# An antibody Fv against Cyclonatronum acylphosphatase

The starting design is an Fv whose heavy chain (HC) and light chain (LC) sit across a helix of Cyclonatronum acylphosphatase and its neighboring loops. All structures and binding effects here come from evaluating computer-generated interfaces, and none is measured.

Target: MNKELSIATAARVKVEGRVQGVGFRYFVYRFAKRNDITGWVRNLDDGSVEAHFEGPEQKIGQIIQLCHEGPVGSNVKKVSVEEKQPTHQWDEFSFRYE

Starting Fv, numbered sequentially along each chain: VH: EVQLQQSGAELVKPGASVKLSCKASGYTFGYLDMHWVKQRPGQGLEWIGLIDTDTGKTYYNEKFKTRATLTVDKSSSTAYMQLSSLTSEDSAVYYCARELFTDDDYPELVWGTGTTVTVSS VL: QIVLTQSPALMAASPGEKVTITCSVSSSINTNELHWYQQKSETSPKPWIYGTSNLASGVPIRFSGSGSGTSYSLTISSLEAEDAATYYCQQNTLTTSTFGGGTKLEIK

Structure prediction before any mutation:
Amino acid sequence: MNKELSIATAARVKVEGRVQGVGFRYFVYRFAKRNDITGWVRNLDDGSVEAHFEGPEQKIGQIIQLCHEGPVGSNVKKVSVEEKQPTHQWDEFSFRYE
Amino acid sequence: EVQLQQSGAELVKPGASVKLSCKASGYTFGYLDMHWVKQRPGQGLEWIGLIDTDTGKTYYNEKFKTRATLTVDKSSSTAYMQLSSLTSEDSAVYYCARELFTDDDYPELVWGTGTTVTVSS
Amino acid sequence: QIVLTQSPALMAASPGEKVTITCSVSSSINTNELHWYQQKSETSPKPWIYGTSNLASGVPIRFSGSGSGTSYSLTISSLEAEDAATYYCQQNTLTTSTFGGGTKLEIK
């Protein structure tokens, strides 16, 4: 079987709007677990959601697009994305609590 | 309030197929899963699989993958499980269980009351 | 394939006793993936503990969950008669799932 090489990338994302208490973290978590994305997602004290994504470049693009959409019941006002270098320090995707 | 209405009891012969239904009422989100679980009398819970109710994507326990088929009809908010080549080992209660958000990080499962399938000659 | 082994399969305890039920997992899993359900006779299972340690809605505070890696537990600090039930652990990765064999807890 011929394995395809994929380009790994990373992104730090902050999502602002009505994005807490609407299922946003699970929305992101579910996609990550099903698409080879590692990292974490958390609620911040200022009402935003922050996430770190590492994975195949195409899938990172897709999860960022999902962050712009948000789950039913949310109202996403802004998505800030900072490109990062993959550190490979996570072997899974998890919820993070402050 | 989310409620799951499961189809009525089934009495079937060995070798037949059965198709069970699970109709959701109340809120339905497109990013939520419906699980199917088997429980034989006096025995434990056995996961059959799940279906993403928005996309129709399915994931199966390997034990059931060749005989079980999960589908969804979004227009009626109804999930289906078809189980073929029935044997007496398939006599059980079959539950559907649906995700329900109560906070952001993990949904709870709301379980239906189950459908009893009896396979007898 | 991940196997969940619950211990004991059957136990009895008196009201007021501390009860611990274990769930051993065949390889290390994430704590977010481990859940517990309570099932009473002739009823559907109910969510009880999710993500190892978080109590589901309506679950009394005498229940707690803990664990990591391959070893997880559900603890009742002071058993009450209403706690008689079968308890199941579950691993759910969102692409596959499995249940433990259950622990039937009876009141002496």

HC D33 and D52 each form salt bridges with target R30 and R34. HC E99, F101 and P107 gather around target Y26, while LC L94 lies against target Y26, Y29, R30 and K33. Each design modifies the parent sequence, meaning the best one so far.

## CDR-H1 and the tip of CDR-H3

Design 1 is HC Y31R/D104M. Y31 rests against target F27 and makes a backbone hydrogen bond to R30; D104 hydrogen-bonds to target N43 and the G21 backbone. The predicted result is an improvement, and this becomes the parent sequence. R31 only grazes the target, while M104 settles against target G21 and V22 and bonds backbone to backbone with G23. That fit may help, but the substitutions are not separated.

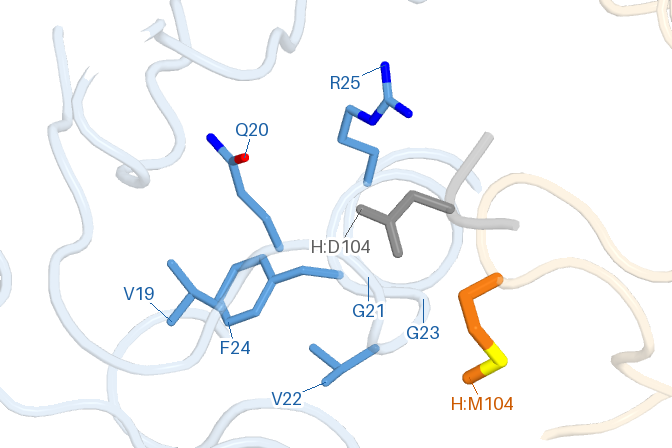
HC D104M beside target V19 through R25, with the old side chain gray, the new one orange and target residues blue. In every panel, a dashed line is a polar contact in that particular model; some don't hold up in repeat predictions, and the text doesn't count them.

Design 2 combines HC M104D/E108P with LC T96Y. Of the old residues, only M104 holds the target, along G21 to G23. Predicted recognition improves over the parent sequence, so all three carry forward. The Fv repositions, and the restored D104 now meets target R25, F95 and Y97, with a salt bridge to R25 and a hydrogen bond to Y97. HC R31 gains target F27, L66 and a salt bridge to E69, although HC D105 loses its bridge to R25. HC P108 and LC Y96 make no steady contact, so any contribution is presumably indirect.

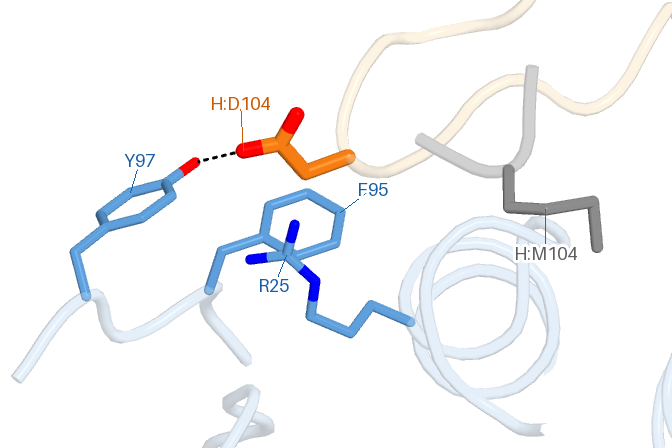
HC M104D near target R25, F95 and Y97, with the old binder overlaid on the new pose.

Design 3 is HC L32V/D104Q. L32 skims target R30, and D104 engages target R25, F95 and Y97. Computed binding comes out about level with the parent sequence, which stays. V32 still skims R30, while Q104 only brushes target Y26. The contacts do not explain why this costs so little, but D104 appears replaceable in some settings.

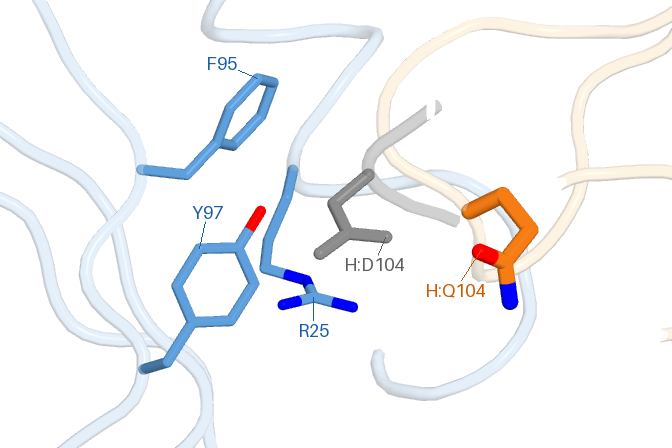
HC D104Q with target R25, F95 and Y97.

## Around the target's arginines

Design 4 combines HC D33Y/T102N with LC L94E. D33 bridges target R30 and R34, T102 grazes target G23, and L94 lies along the helix. In summary, the prediction is a large setback. The model cannot place the Fv reliably. Removing an acid from the arginines and putting charge on a hydrophobic contact are both plausible causes.

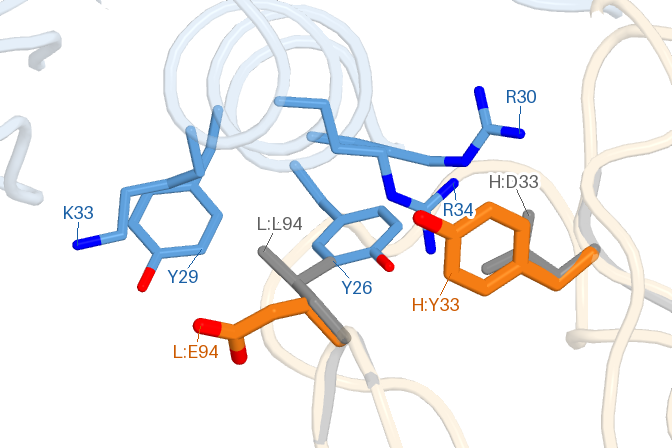
LC L94E and HC D33Y overlaid on the earlier pose, with target Y26, Y29, R30, K33 and R34.

Design 5 is HC R31Y/D104G. R31 contacts target F27, R30, L66 and E69, while D104 pairs with target R25. Modelled recognition is much poorer than in the parent sequence. Y31 keeps the same neighbors but offers E69 only a hydrogen bond. G104 loses steady contact, and HC D105 takes over target F95 and Y97. Two salt bridges disappear and glycine may loosen the loop, so either substitution could be responsible.

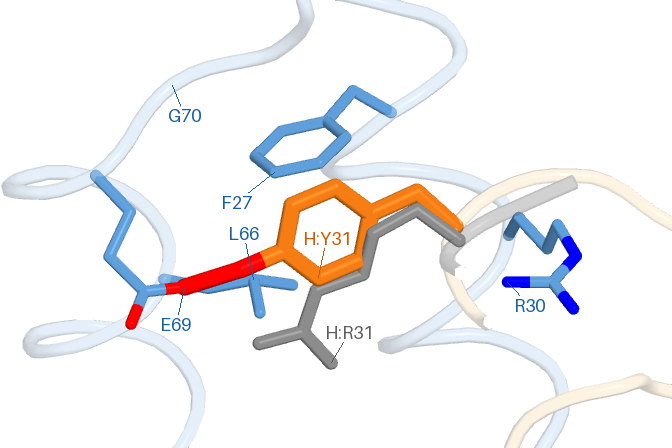
HC R31Y with target F27, R30, L66, E69 and G70.

Design 6, HC L32F/D104T, replaces the leucine at the edge of target R30 and the aspartate facing target R25, F95 and Y97. Expected binding shows a heavy loss against the parent sequence. No dependable binding geometry emerges. Since valine and glutamine are tolerated together here, the bulky ring or threonine's branching may be distorting a loop.

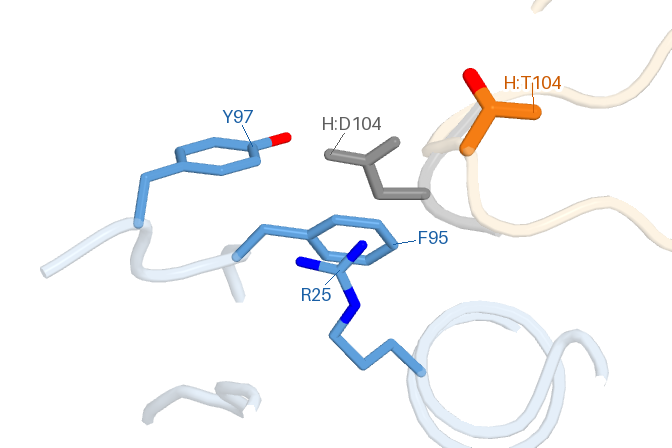
HC D104T with target R25, F95 and Y97.

Design 7 is HC D33I alone, at an acid that bridges target R30 and R34. The computed verdict is a major setback. The Fv's placement becomes uncertain. Isoleucine, like the earlier tyrosine, cannot balance the arginines' charge, which suggests that this carboxylate anchors the interface.

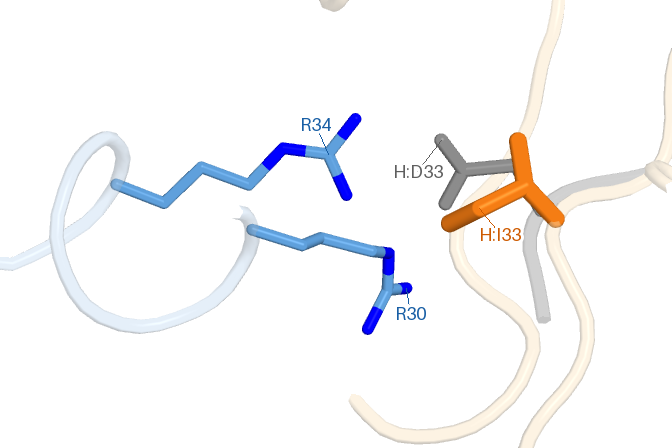
HC D33I overlaid on the earlier pose, with target R30 and R34.

## The aromatic face of the helix

Design 8 is HC F101E/T102S. F101 nestles against target Y26, F27 and P71, and T102 lightly touches target G23. Recognition is predicted to fall far below that of the parent sequence. There is no trustworthy complex to inspect. A carboxylate among nonpolar rings would shed water without gaining a countercharge, a likely problem, although T102S may contribute.

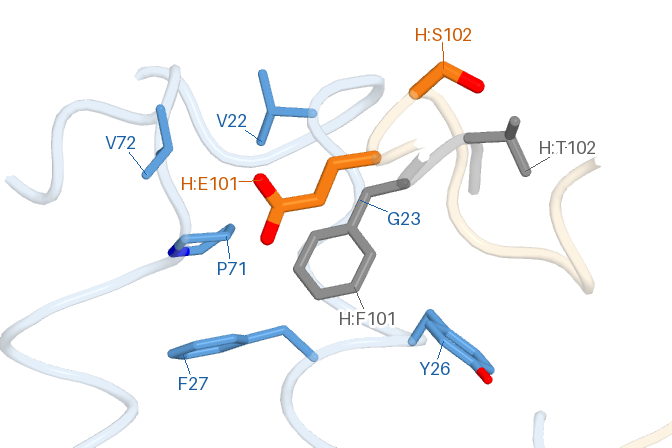
HC F101E/T102S with target V22, G23, Y26, F27, P71 and V72.

Design 9 is HC L50P/Y106R. L50 just reaches target R34, while Y106 leans on and hydrogen-bonds to target Y29. For modelled binding, the result is a steep loss. The Fv finds no convincing position. Proline could disrupt the strand leading into CDR-H2, and arginine brings positive charge toward an already basic surface.

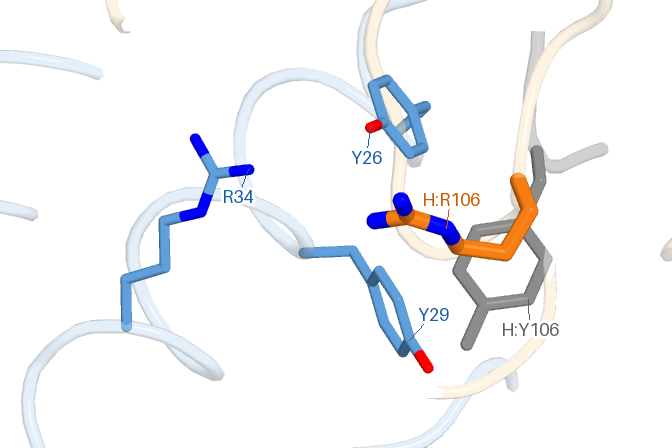
HC Y106R overlaid on the earlier pose, with target Y26, Y29 and R34.

Design 10 is LC L94D. The leucine covers target Y26, Y29, R30 and K33, with a backbone hydrogen bond to R34. This is a large predicted setback. D94 retains only Y29 and the backbone bond, and HC E99 loses its packing with target Y26. Despite the positive charges nearby, this spot seems to need a hydrophobe against the rings and the aliphatic stems of the basic residues.

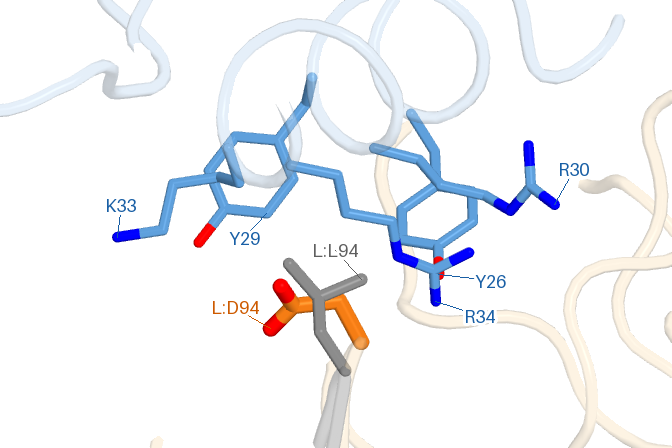
LC L94D with target Y26, Y29, R30, K33 and R34.

Design 11 is HC D105W, at a residue that only brushes target Y26. Computed recognition is far poorer than in the parent sequence. W105 is just as peripheral. HC T28 picks up target V72, but HC F101 loses target Y26 and F27, and HC R31 loses target L66. The indole may disturb the loop without finding a pocket of its own.

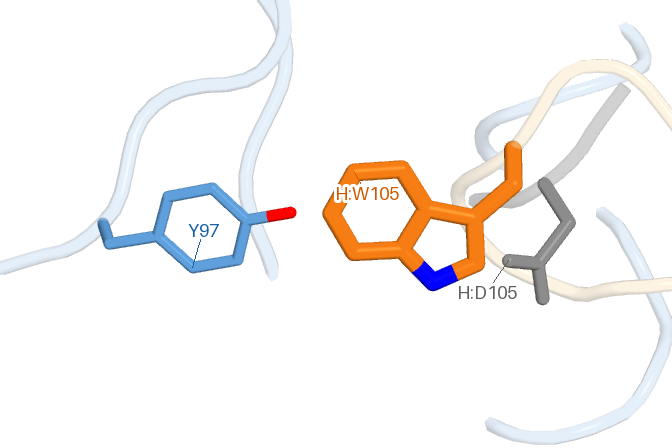
HC D105W with target Y97.

## CDR-H2 and the surrounding loops

Design 12 is HC D52E/Y106M. D52 bridges target R30 and R34, and Y106 engages target Y29. Predicted binding is roughly at parity with the parent sequence, which is retained. E52 keeps the R34 bridge while HC D54 picks up R30. M106 still lies against Y29, without the hydrogen bond. HC R31 gives up target F27, R30 and L66 but bonds to the V72 backbone. Keeping both arginines paired may explain the tolerance.

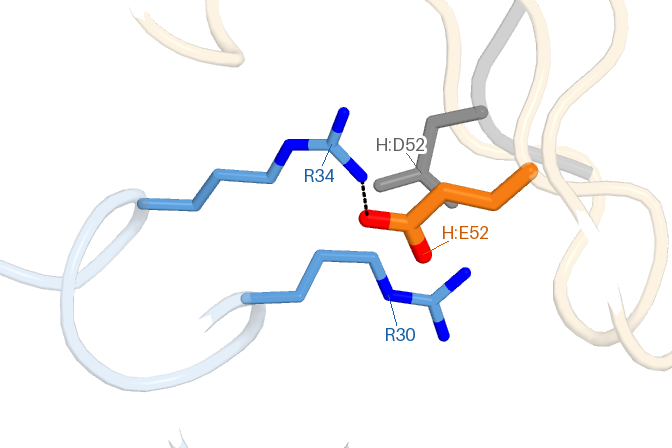
HC D52E with target R30 and R34.

Design 13 is HC L32F alone, at the fringe of target R30. The modelled outcome is a severe setback. F32 makes no more contact than leucine, yet the Fv moves, pulling HC R31 off target F27 and L66 and HC F101 off target P71. Extra bulk probably reshapes CDR-H1, which could also account for design 6.

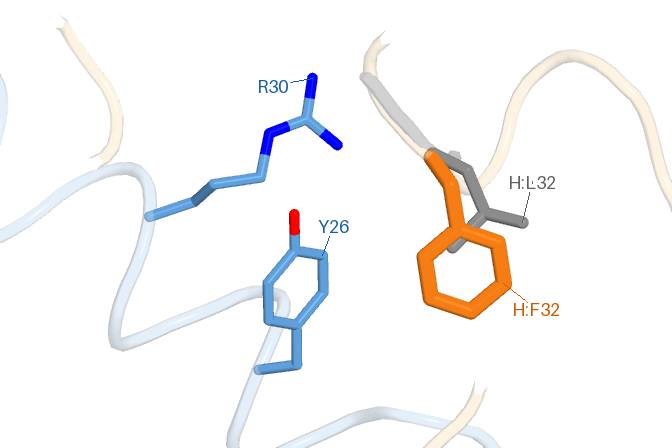
HC L32F near target Y26 and R30, with the old binder overlaid on the new pose.

Design 14 is HC D105G/P107T. D105 grazes target Y26 and P107 sits against it. Expected recognition is much weaker than in the parent sequence. T107 keeps Y26 and G105 brushes target F95, but the Fv reorients. Despite new contacts elsewhere, HC R31 loses target F27, L66 and E69. Adding glycine while removing proline may leave CDR-H3 too flexible.

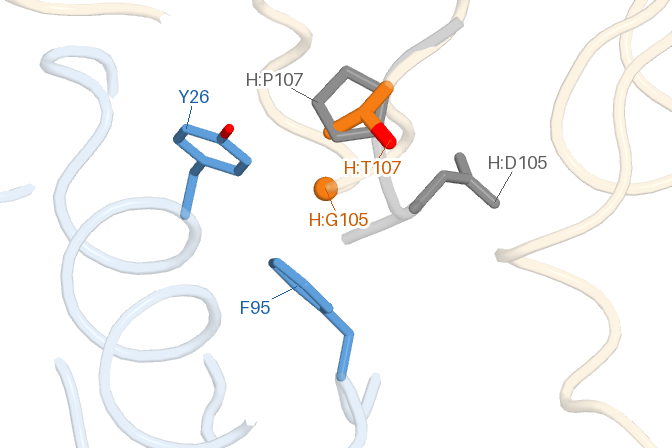
HC P107T/D105G near target Y26 and F95, with the old binder overlaid on the new pose.

Design 15 is HC R31I/D103Y. R31 spans target F27, R30, L66 and E69; D103 bridges target R25 and bonds backbone to backbone with Y26. Computed binding shows a large loss relative to the parent sequence. The model settles on no credible arrangement. Both substitutions remove a salt-bridging group, and their effects cannot be told apart.

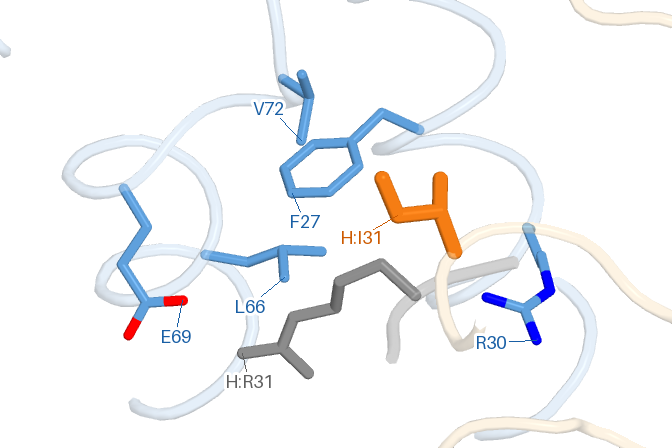
HC R31I with target F27, R30, L66, E69 and V72.

## CDR-H3 and its neighbors

Design 16 combines HC F101Y/Y106R with LC N32S. F101 contacts target Y26, F27 and P71, Y106 holds target Y29, and N32 skims target F95. Together they amount to a big predicted setback. Y101 loses F27, S32 has no steady partner, and R106 preserves both interactions with Y29. These modest changes hardly explain the drop, though both designs containing R106 fare badly, perhaps because of its charge.

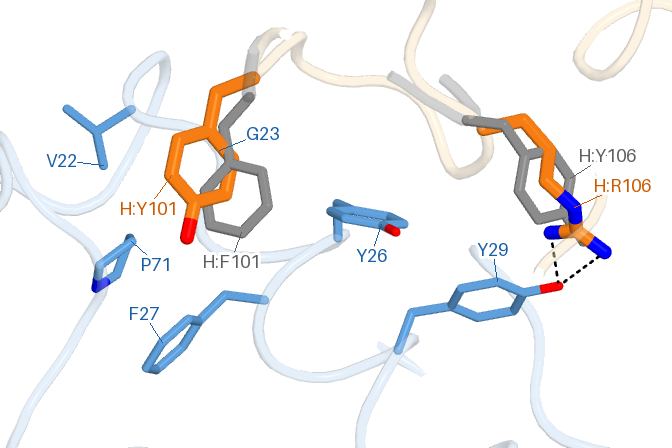
HC F101Y/Y106R with target V22, G23, Y26, F27, Y29 and P71.

Design 17 is HC T53I/D104E. T53 lightly touches target R30, and D104 engages target R25, F95 and Y97. Modelled recognition is poorer than in the parent sequence. I53 makes no steady contact, E104 only grazes target G23, and HC D105 inherits F95 and Y97. Keeping the charge does not keep the salt bridge. The neutral glutamine design loses that bridge too, however, so T53I may share the blame.

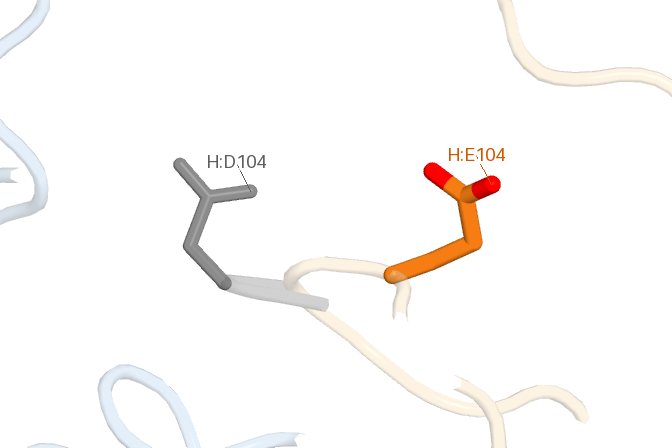
HC D104E, with the old binder overlaid on the new pose and no target residue close enough to draw.

Design 18 is HC F101V, replacing the ring that meets target Y26, F27 and P71. Predicted binding shows a gain, making this the parent sequence. V101 merely skims target V22 and G23. HC D103 gains a hydrogen bond to the G23 backbone while losing its R25 salt bridge, and HC R31 loses target L66. The smaller residue may let CDR-H3 seat better against the target loop, though the contacts alone do not establish that.

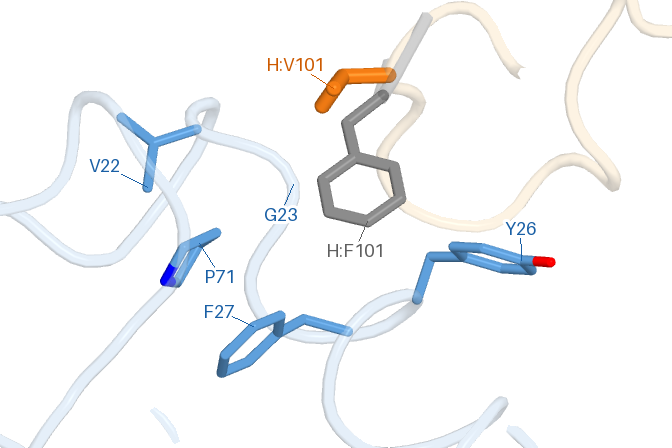
HC F101V with target V22, G23, Y26, F27 and P71.

## What the target wants

The best design overall carries HC Y31R/F101V/E108P and LC T96Y, with HC D104 as in the start. It is predicted to bind far better than the starting Fv, through a confidently modelled interface.

Its sequence: VH: EVQLQQSGAELVKPGASVKLSCKASGYTFGRLDMHWVKQRPGQGLEWIGLIDTDTGKTYYNEKFKTRATLTVDKSSSTAYMQLSSLTSEDSAVYYCARELVTDDDYPPLVWGTGTTVTVSS VL: QIVLTQSPALMAASPGEKVTITCSVSSSINTNELHWYQQKSETSPKPWIYGTSNLASGVPIRFSGSGSGTSYSLTISSLEAEDAATYYCQQNTLTYSTFGGGTKLEIK

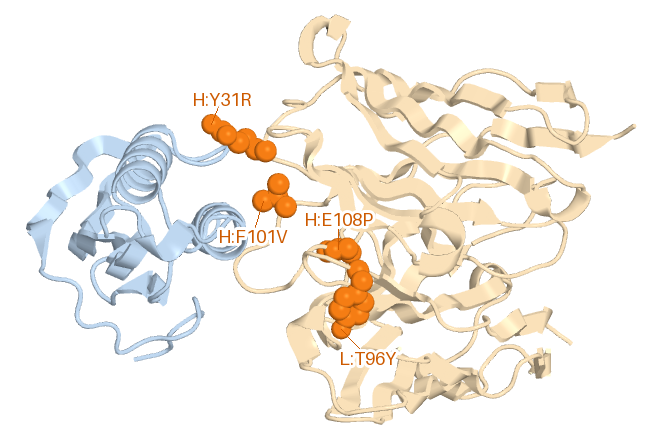
The final complex, with the target pale blue, the binder pale orange and side chains that differ from the start as orange spheres.

The predictions favor acids facing target R30 and R34, especially aspartate at HC 33, with some latitude at HC 52. They also favor leucine at LC 94, covering target Y26 and Y29, and valine over phenylalanine at HC 101. Target Y26 is further held by HC E99 and P107, and target Y29 by HC Y106, where methionine appears tolerable.

At the edges, the preferred design has HC R31 reaching target F27 and E69, HC D103 bonding to the backbone of target V22, G23 and Y26, and HC D104 meeting target R25, F95 and Y97. Their individual value is less certain, since none is changed alone.

The clearest things to avoid in these models are losing the acid at HC 33, putting aspartate at LC 94, and adding bulky aromatics at HC 32 or 105. Combination designs also caution against an acid at HC 101, arginine at HC 106 and glycine at the CDR-H3 tip. Even residues with little direct contact can matter, probably because they position their neighbors.